Side-chain choices for a minibinder against a bacterial acetyltransferase

The surface this binder covers on its target, a bacterial acetyltransferase, runs from a largely nonpolar patch of helix and strand residues out to loops rich in asparagine and glutamine. The binder is a 71-residue, three-helix minibinder. All structures and outcomes here come from computation, and none has been measured.

Target sequence: MKIVEIKDRNSVLIERLVNVWEDSLRATHLFLSDLEIENIKKYVQQALYDVSNLIVLKDEKGNIQAFMGIEGQKLDMLFVSSKEQNKGLGKKLVCYGITKYSINELCVNEQNPLAKGFYEHVGFRVYKRSDSDEQGNPYPILYMKLAQIGD

Starting binder: SEELREEFKEKLSEFLRKAEKLSKTDPEKAKRVLRELMRQQGEAQDYNGSEDEQIEFFINIFTSLVSMIDQ

Folding the sequences together gives this model.
């Protein structure tokens, strides 16, 4: 496995990342049509072109297995190939981001305890909660930061 | 349930309509909304509830994105 920051975001690379995203969406019980997926896809492409730092994890054959997007010191996106779930690739990427990009904060939906648990296992802790009514959110948001020495 | 899927698709349609308008009127806010779309969809990969709970989770994601646009 090899972790690489993308310096040139050509269309071939972006299409491969979009395929990782699309496979994850098609694995859901939403049963979206091809047209519905295509309508979201253009925004996904735009986000992938626009994110400040784009990091990919490749296998030995060069196939993209996961990717992560970073804005400043905040983790903005993390996707793992649907075929490679539960193999610790997400943790590997986040740990790389902590070391190389000084990632120290992120947000999760409080109603998704698996996401909270994943980031706690990596070393983050909740430091702030935004009520759904306070920010106009449909659910509470948990703000997490990397645990400090002595925490 | 088919009712929850239709509810999601209505919310998705609302999001798509508003995101298109926002891209023209406030491109920088549109970028922030799209980053949030990616963040929440990435988070959803780890969701393992029932079918209906998963669909409700996605309804909540797109409801949040619409609310963010409306602010």
């Amino acid at each position: 496995m090899k972790i690489v920051e993308i310096k040139d975001r050509n269309s071939v690379l972006i299409e491969r990342l979009v395929n990782v995203w699309e496979d994850s969406l098609r694995a859901t019980h939403l049963f979206l049509s091809d047209l519905e997926i295509e309508n979201i896809k253009k925004y996904v492409q735009q986000a992938l072109y626009d994110v400040s730092n784009l990091i990919v994890l490749k296998d030995e054959k060069g196939n993209i297995q996961a990717f992560m997007g970073i804005e400043g010191q905040k983790l903005d996106m993390l996707f793992v190939s649907s075929k490679e779930q539960n193999k610790g690739l997400g943790k590997k990427l986040v740990c790389y981001g902590i070391t190389k990009y000084s990632i120290n904060e992120l947000c999760v939906n409080e109603q998704n305890p698996l996401a909270k648990g994943f980031y706690e296992h990596v070393g983050f802790r909740v430091y702030k909660r935004s009520d759904s009514d306070e920010q106009g959110n449909p659910y509470p948001i948990l703000y997490m930061k990397l645990a400090q020495i002595g925490d | 349930s088919e009712e929850l899927r239709e509810e999601f698709k209505e919310k998705l349609s609302e999001f798509l309509r508003k995101a298109e308008k926002l891209s023209k009127t406030d491109p920088e806010k549109a970028k922030r909304v799209l980053r949030e779309l990616m963040r929440q969809q990435g988070e959803a990969q780890d969701y393992n509830g029932s079918e209906d709970e998963q669909i409700e989770f996605f309804i909540n994601i797109f409801t949040s994105l619409v609310s963010m646009i409306d602010q």

Binder helix 1 lies along target L30, L32, I40 and Y43. Helix 2 crosses target W21, M77 and F79 and reaches N109, while helix 3 runs from target T28 toward Y139. Below, target residues are always marked as such, and all others are the binder's. Each mutant is made from and compared with the baseline, meaning the best design so far.

1. With Q45A, predicted association with the target is disfavored relative to the starting baseline. Q45 rests against target S24 and F79 and hydrogen-bonds to the backbone of target V80. Alanine only touches that valine, and the binder shifts, loosening helix 1 from target E36, I40 and Y43. A methyl group seems too small to hold this site, so Q45 stays.

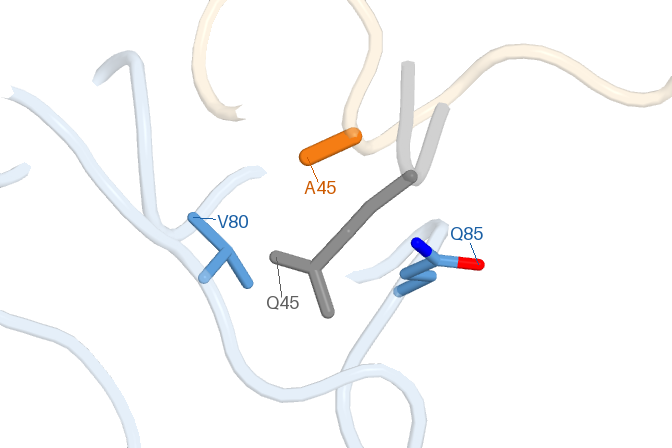
Q45A near target V80 and Q85, with the old binder laid onto the new pose; the old side chain is gray, the new one orange and the target residues blue. Here and below, any dashes link polar atoms that lie close in one sampled model; the discussion ignores those that don't recur across predictions.

2. With Q71F, the binder is predicted to bind less readily. Its terminal glutamine hydrogen-bonds to the backbone of target Q135, whereas phenylalanine simply leans on target G136. Trading a polar bond for a ring against glycine is plausibly a poor exchange, and the substitution is dropped.

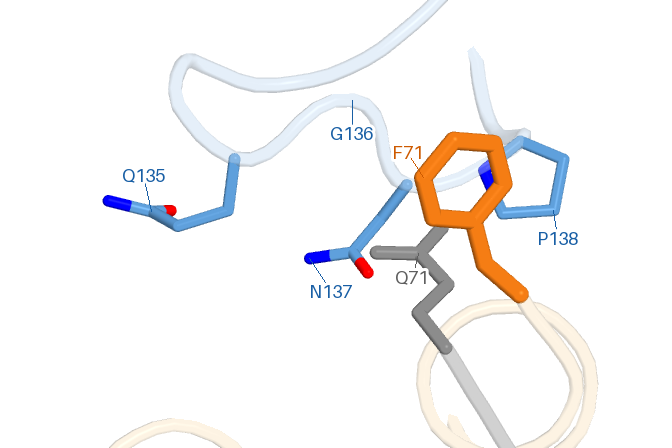
Q71F beside target Q135, G136, N137 and P138.

3. Here K9Y+L37F+Q41Y+F58W sharply lowers predicted binding. The rings do find partners: F37 meets target I40, Y43 and V44, Y41 adds target L25, and W58 hydrogen-bonds to target H29. However, Y9 gives up the lysine's salt bridge to target E36 and its bond to the target F31 backbone. That loss or the combined bulk could be responsible, but no substitution is isolated, and none is kept.

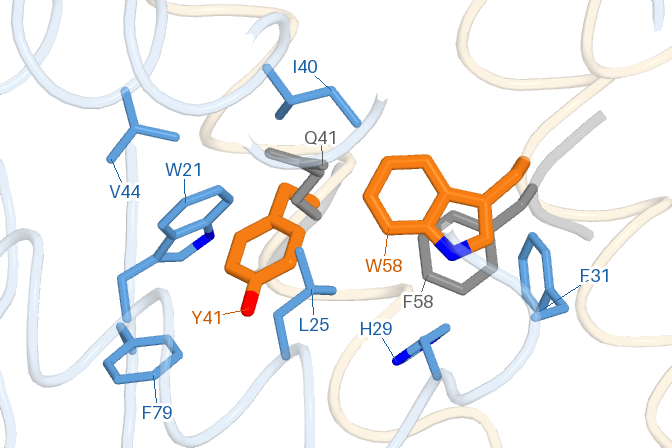
Q41Y and F58W among target W21, L25, H29, F31 and F79.

4. R5G is predicted to impair binding severely. R5 hydrogen-bonds to the backbone of target H29 and lies against target F31, while glycine makes no lasting contact. Farther off, M38 loses target A47 and L48. Glycine also tends to destabilize helices, so the cost may go beyond the arginine's own contacts. The baseline is unchanged.

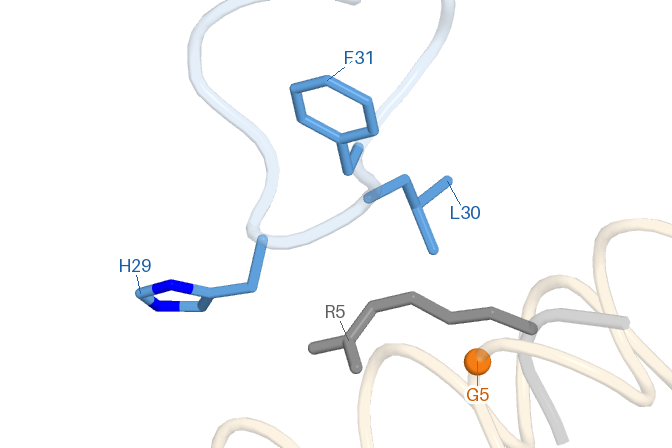
R5G next to target H29, L30 and F31.

5. In the Q45M variant, predicted recognition of the target is improved over the baseline. Methionine gives up the hydrogen bond to target V80, keeps target S24 and F79, and adds target W21 and L25. A large nonpolar side chain likely suits these aromatic and aliphatic neighbors better than an amide does. Q45M is carried forward.

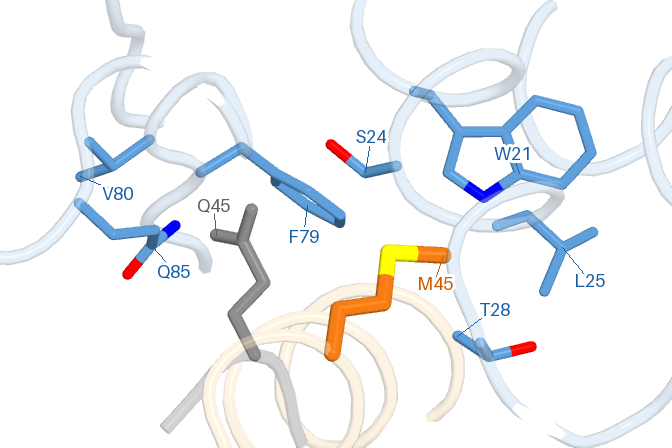
Q45M among target W21, S24, L25, F79 and V80.

6. For the binder carrying I61V, modelled association is favored over the baseline. Neither isoleucine nor valine holds a steady contact with the target, and the only changes elsewhere are losses, including E43 against target A115. The contacts do not explain this gain. The baseline now carries Q45M+I61V.

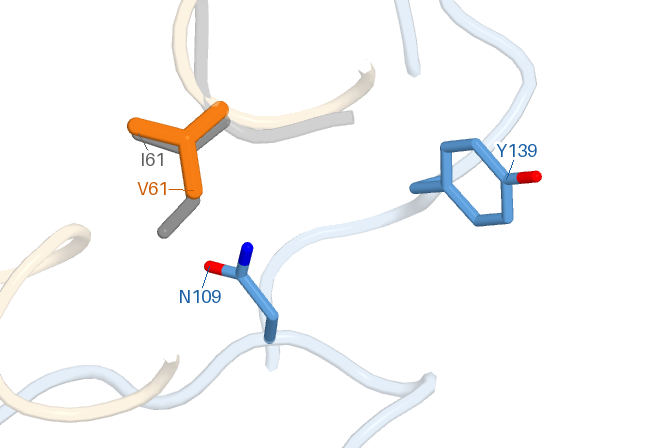
I61V with target N109 and Y139.

7. With the reversion M45Q, the binder is expected to bind far less readily. Glutamine recovers its bond to the target V80 backbone but lets go of target W21 and L25. This mirrors mutant 5 and suggests that, with V61 present too, nonpolar contact is worth more here than the hydrogen bond. M45 stays.

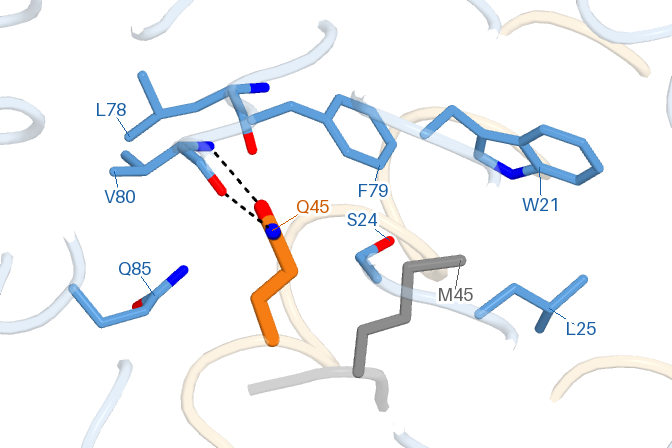
M45Q among target W21, S24, L25, F79 and V80.

8. Here N60R keeps predicted binding about steady. N60 hydrogen-bonds to target Q111 and Y139. Arginine retains the first bond and lies against both residues, so the added contact from its long chain may offset the lost bond to the tyrosine. The baseline keeps N60.

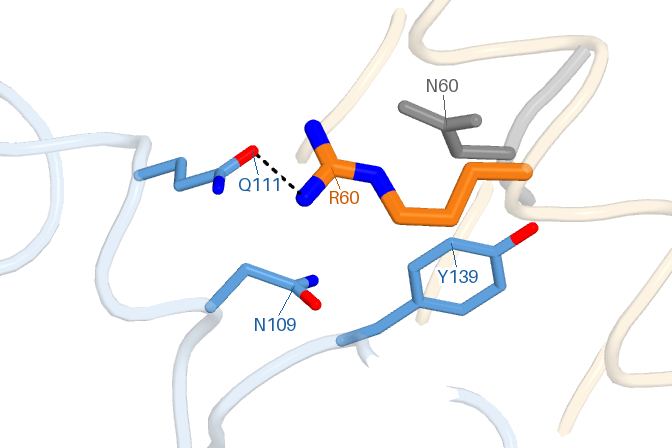
N60R beside target N109, Q111 and Y139.

9. D46F is expected to make little difference to binding. The aspartate only grazes target Q85, while phenylalanine settles against target L114, A115 and F118. Meanwhile M45, next door, loses target W21 and S24. One patch appears to be gained at the expense of another, and the substitution is not adopted.

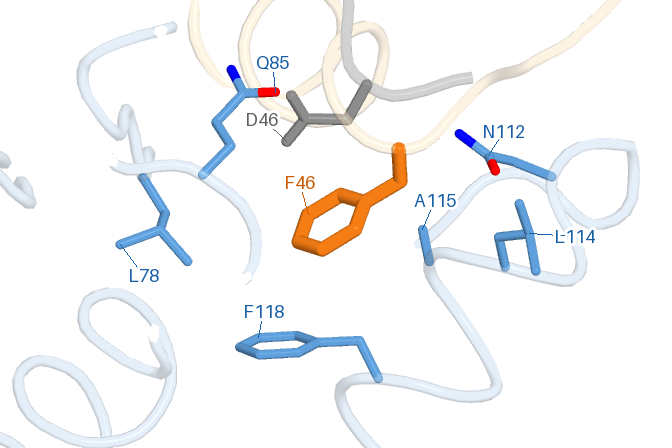
D46F with target Q85, L114, A115 and F118.

10. In the Q71R variant, computed recognition is about equal to that of the baseline. Q71 has no stable partner in this background, and arginine reaches target Q135 and hydrogen-bonds to it. A bond at a chain end, where mobility and water both compete, may be worth little. Q71 is retained.

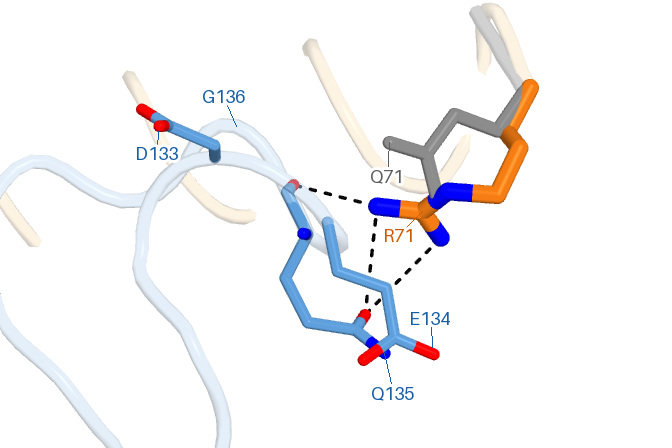
Q71R near target D133, E134, Q135 and G136.

11. For the binder carrying L12Y+D46G+I55R+N60D, predicted association is strongly disfavored. Y12 adds target L32 and E36, and D60 preserves the asparagine's hydrogen bonds. R55 leaves target L30 for F31 and bonds to the target H29 backbone, G46 has no steady partner, and both R5 and F58 lose contacts. A helix weakened by glycine or a charge beside a nonpolar loop could contribute, but the effects cannot be separated. The set is discarded.

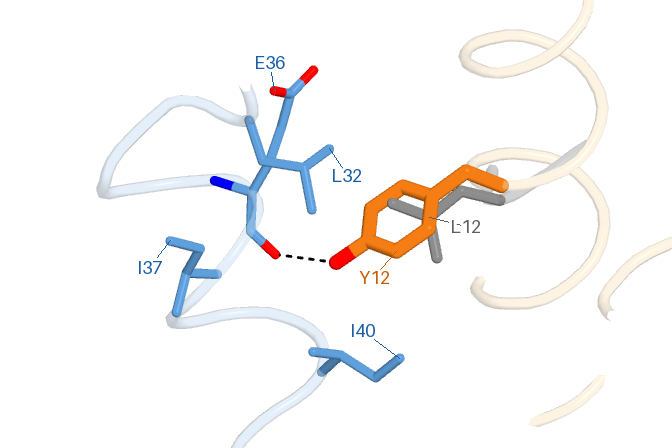
L12Y among target L32, E36, I37 and I40.

12. With E43W, the binder is predicted to bind much less readily. E43 fits against target V108 and N109, hydrogen-bonding to the latter's backbone and to target N112. Tryptophan loses all of this and touches only target A115, while contacts rearrange as far away as helix 1. The site seems to need a slim hydrogen-bond acceptor, so E43 remains.

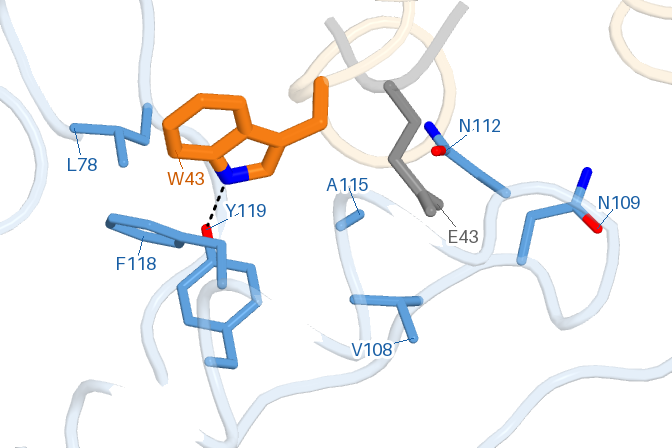
E43W with target V108, N109, N112 and A115.

13. Here F58I greatly lowers modelled binding. The phenyl ring spans target L25, T28 and L30, but isoleucine reaches only the last of these. Nearby Q54 and I55 also lose their hold on target H29. The shorter, branched chain probably cannot seat this part of helix 3, and F58 is kept.

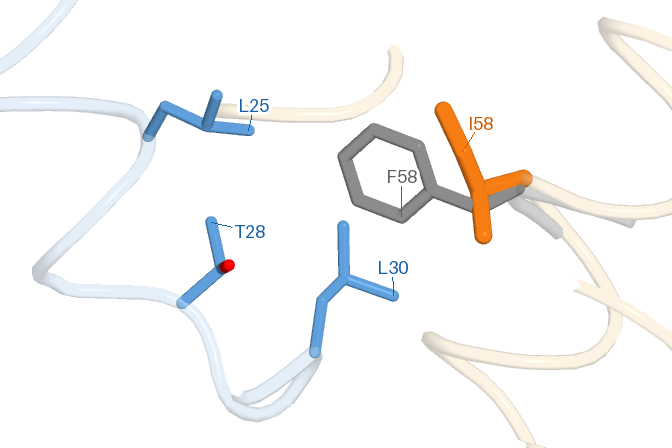
F58I beside target L25, T28 and L30.

14. M45F is predicted to leave binding much the same. Phenylalanine keeps the methionine's partners, target W21, S24, L25 and F79, and adds target T28, although F58 loses target L25. The site apparently accepts either large nonpolar side chain, with no net reward for the ring. The baseline keeps M45.

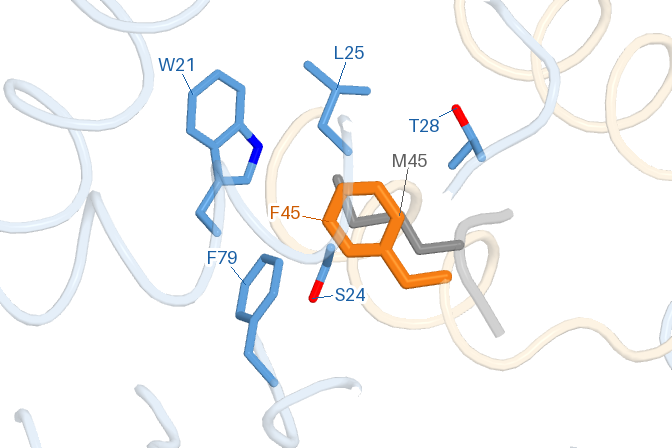
M45F among target W21, S24, L25, T28 and F79.

15. In the L12R variant, predicted recognition is far poorer than in the baseline. L12 sits against target I40, but the mutant cannot be placed reliably on the target, so its contacts are unknown. A likely cause is the cost of putting a charge into a nonpolar contact. L12 stays.

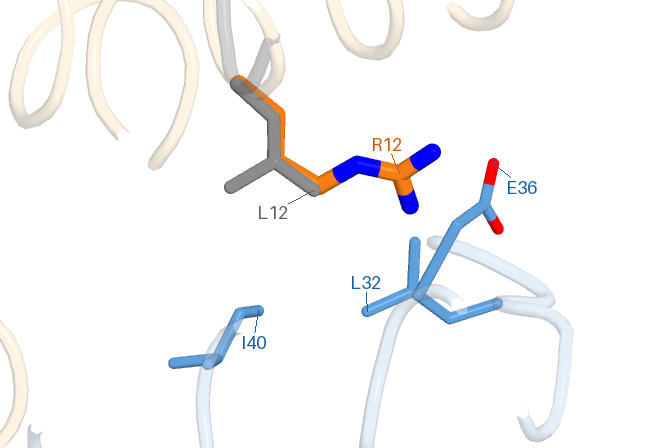
L12R laid onto the earlier design's pose, with target L32, E36 and I40.

16. For the binder carrying N60M, computed association is on par with the baseline. Methionine forfeits the hydrogen bonds to target Q111 and Y139, yet stays against the tyrosine and adds target N109. Together with N60R, this suggests that covering the tyrosine is enough, with no particular polar bond required. N60 is retained.

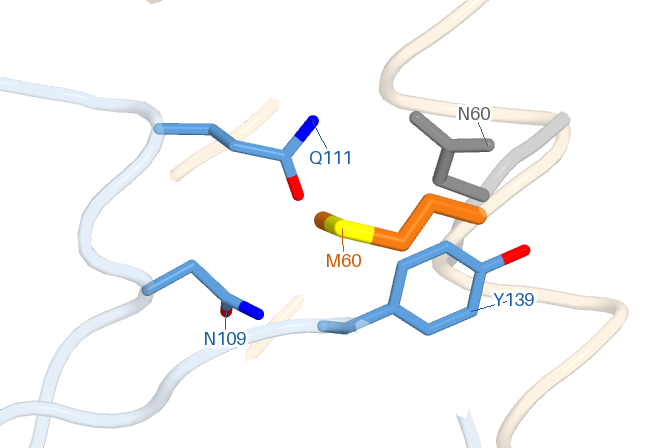
N60M beside target N109, Q111 and Y139.

17. With F15L, the binder is expected to bind far less readily. F15 only brushes target Y43, and leucine has no steady contact at all. Even so, the pose shifts, and A19 and E20 both lose that tyrosine. The ring may support the position of helix 1 from within the binder, and it is kept.

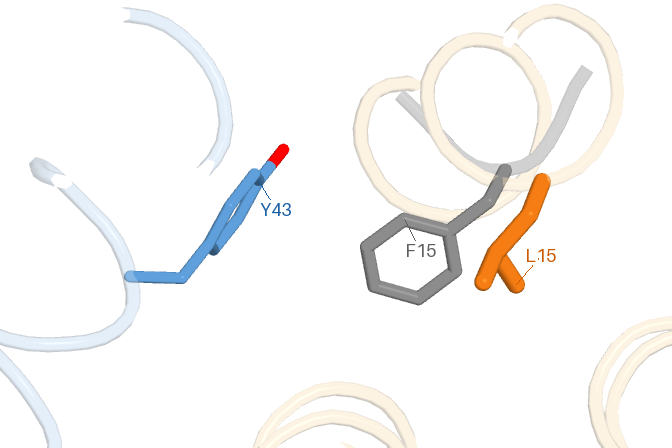
F15L near target Y43.

18. Here F15V lowers predicted binding by a wide margin. Valine also fails to engage the target, but the losses now fall on helix 2, where R35 leaves target E71 and M38 leaves target L48. Direct contact explains little of either result at position 15, though both fit a structural role that smaller side chains cannot fill. F15 stays.

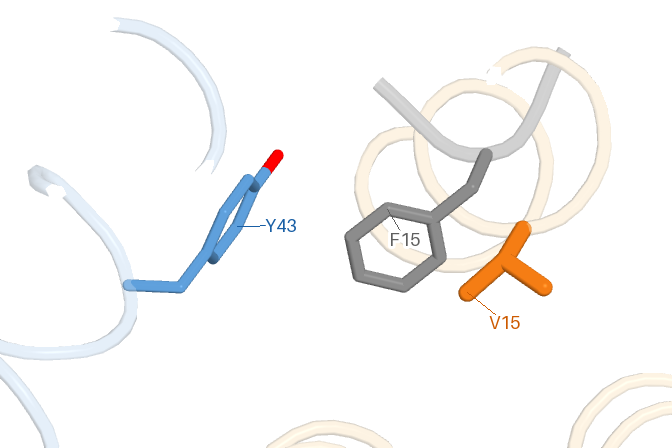
F15V near target Y43.

19. A30F+Q41L+M45Q+V61M is predicted to improve binding. F30 reaches target Y43 and Q46, where alanine had no steady contact. L41 gives up a hydrogen bond to target W21 but lies against both that ring and target F79. Q45 leaves target W21 and L25 and forms hydrogen bonds with target T28, V80 and Q85, while M61 stays off the target. Elsewhere R5 disengages, and F8 moves from target L30 to F31 and E36. Since M45Q alone is computed to be strongly unfavorable, its companions presumably either outweigh it or change its setting, perhaps with leucine supplying the nonpolar contact. No single substitution can be credited, and the whole set is carried forward.

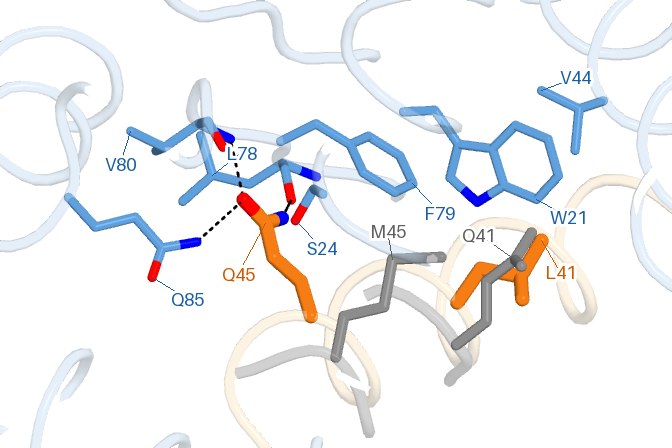
M45Q and Q41L among target W21, S24, F79, V80 and Q85.

The best design overall is mutant 19, whose predicted binding is far better than that of the start and whose interface is modelled with confidence. With position 45 back to glutamine, its net change is A30F+Q41L+I61M.

Final binder: SEELREEFKEKLSEFLRKAEKLSKTDPEKFKRVLRELMRQLGEAQDYNGSEDEQIEFFINMFTSLVSMIDQ

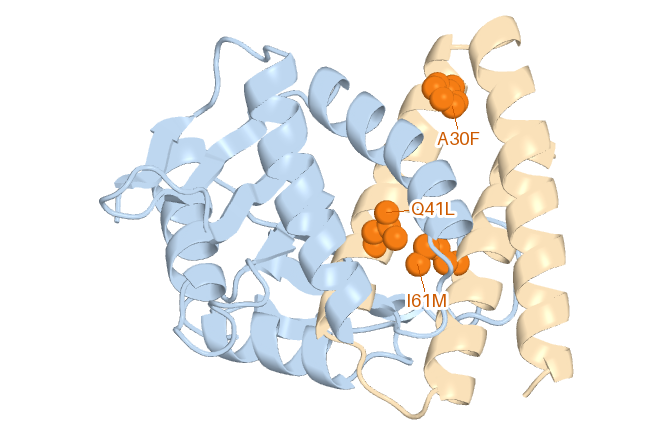
The whole final complex, with the target pale blue, the binder pale orange and the side chains that differ from the start as orange spheres.

For this target, the predictions favor nonpolar coverage of its W21, L25 and F79 patch. With Q41 present, methionine or phenylalanine at binder position 45 serves best, glutamine less well and alanine worse still. Glutamine does fit the best design, alongside F30, L41 and M61. Around this center, the predictions favor phenylalanine at 58 against target L25, leucine at 12 against target I40, and glutamate at 43 bonding to target N109 and N112. They also favor keeping F15 despite its modest contact with target Y43. M38 on the nonpolar patch and the R35 salt bridge to target D76 appear in both the first and final interfaces, though neither is tested directly.

The predictions disfavor smaller aliphatic residues at 15 or 58, arginine at 12, tryptophan at 43 and phenylalanine at 71. Glycine at 5 is also costly, even though the best design does without R5's contacts. Position 60 tolerates amide, basic and nonpolar side chains, and extra contacts from F46 or R71 bring no predicted gain, so a new contact is best judged together with what happens to the rest of the interface.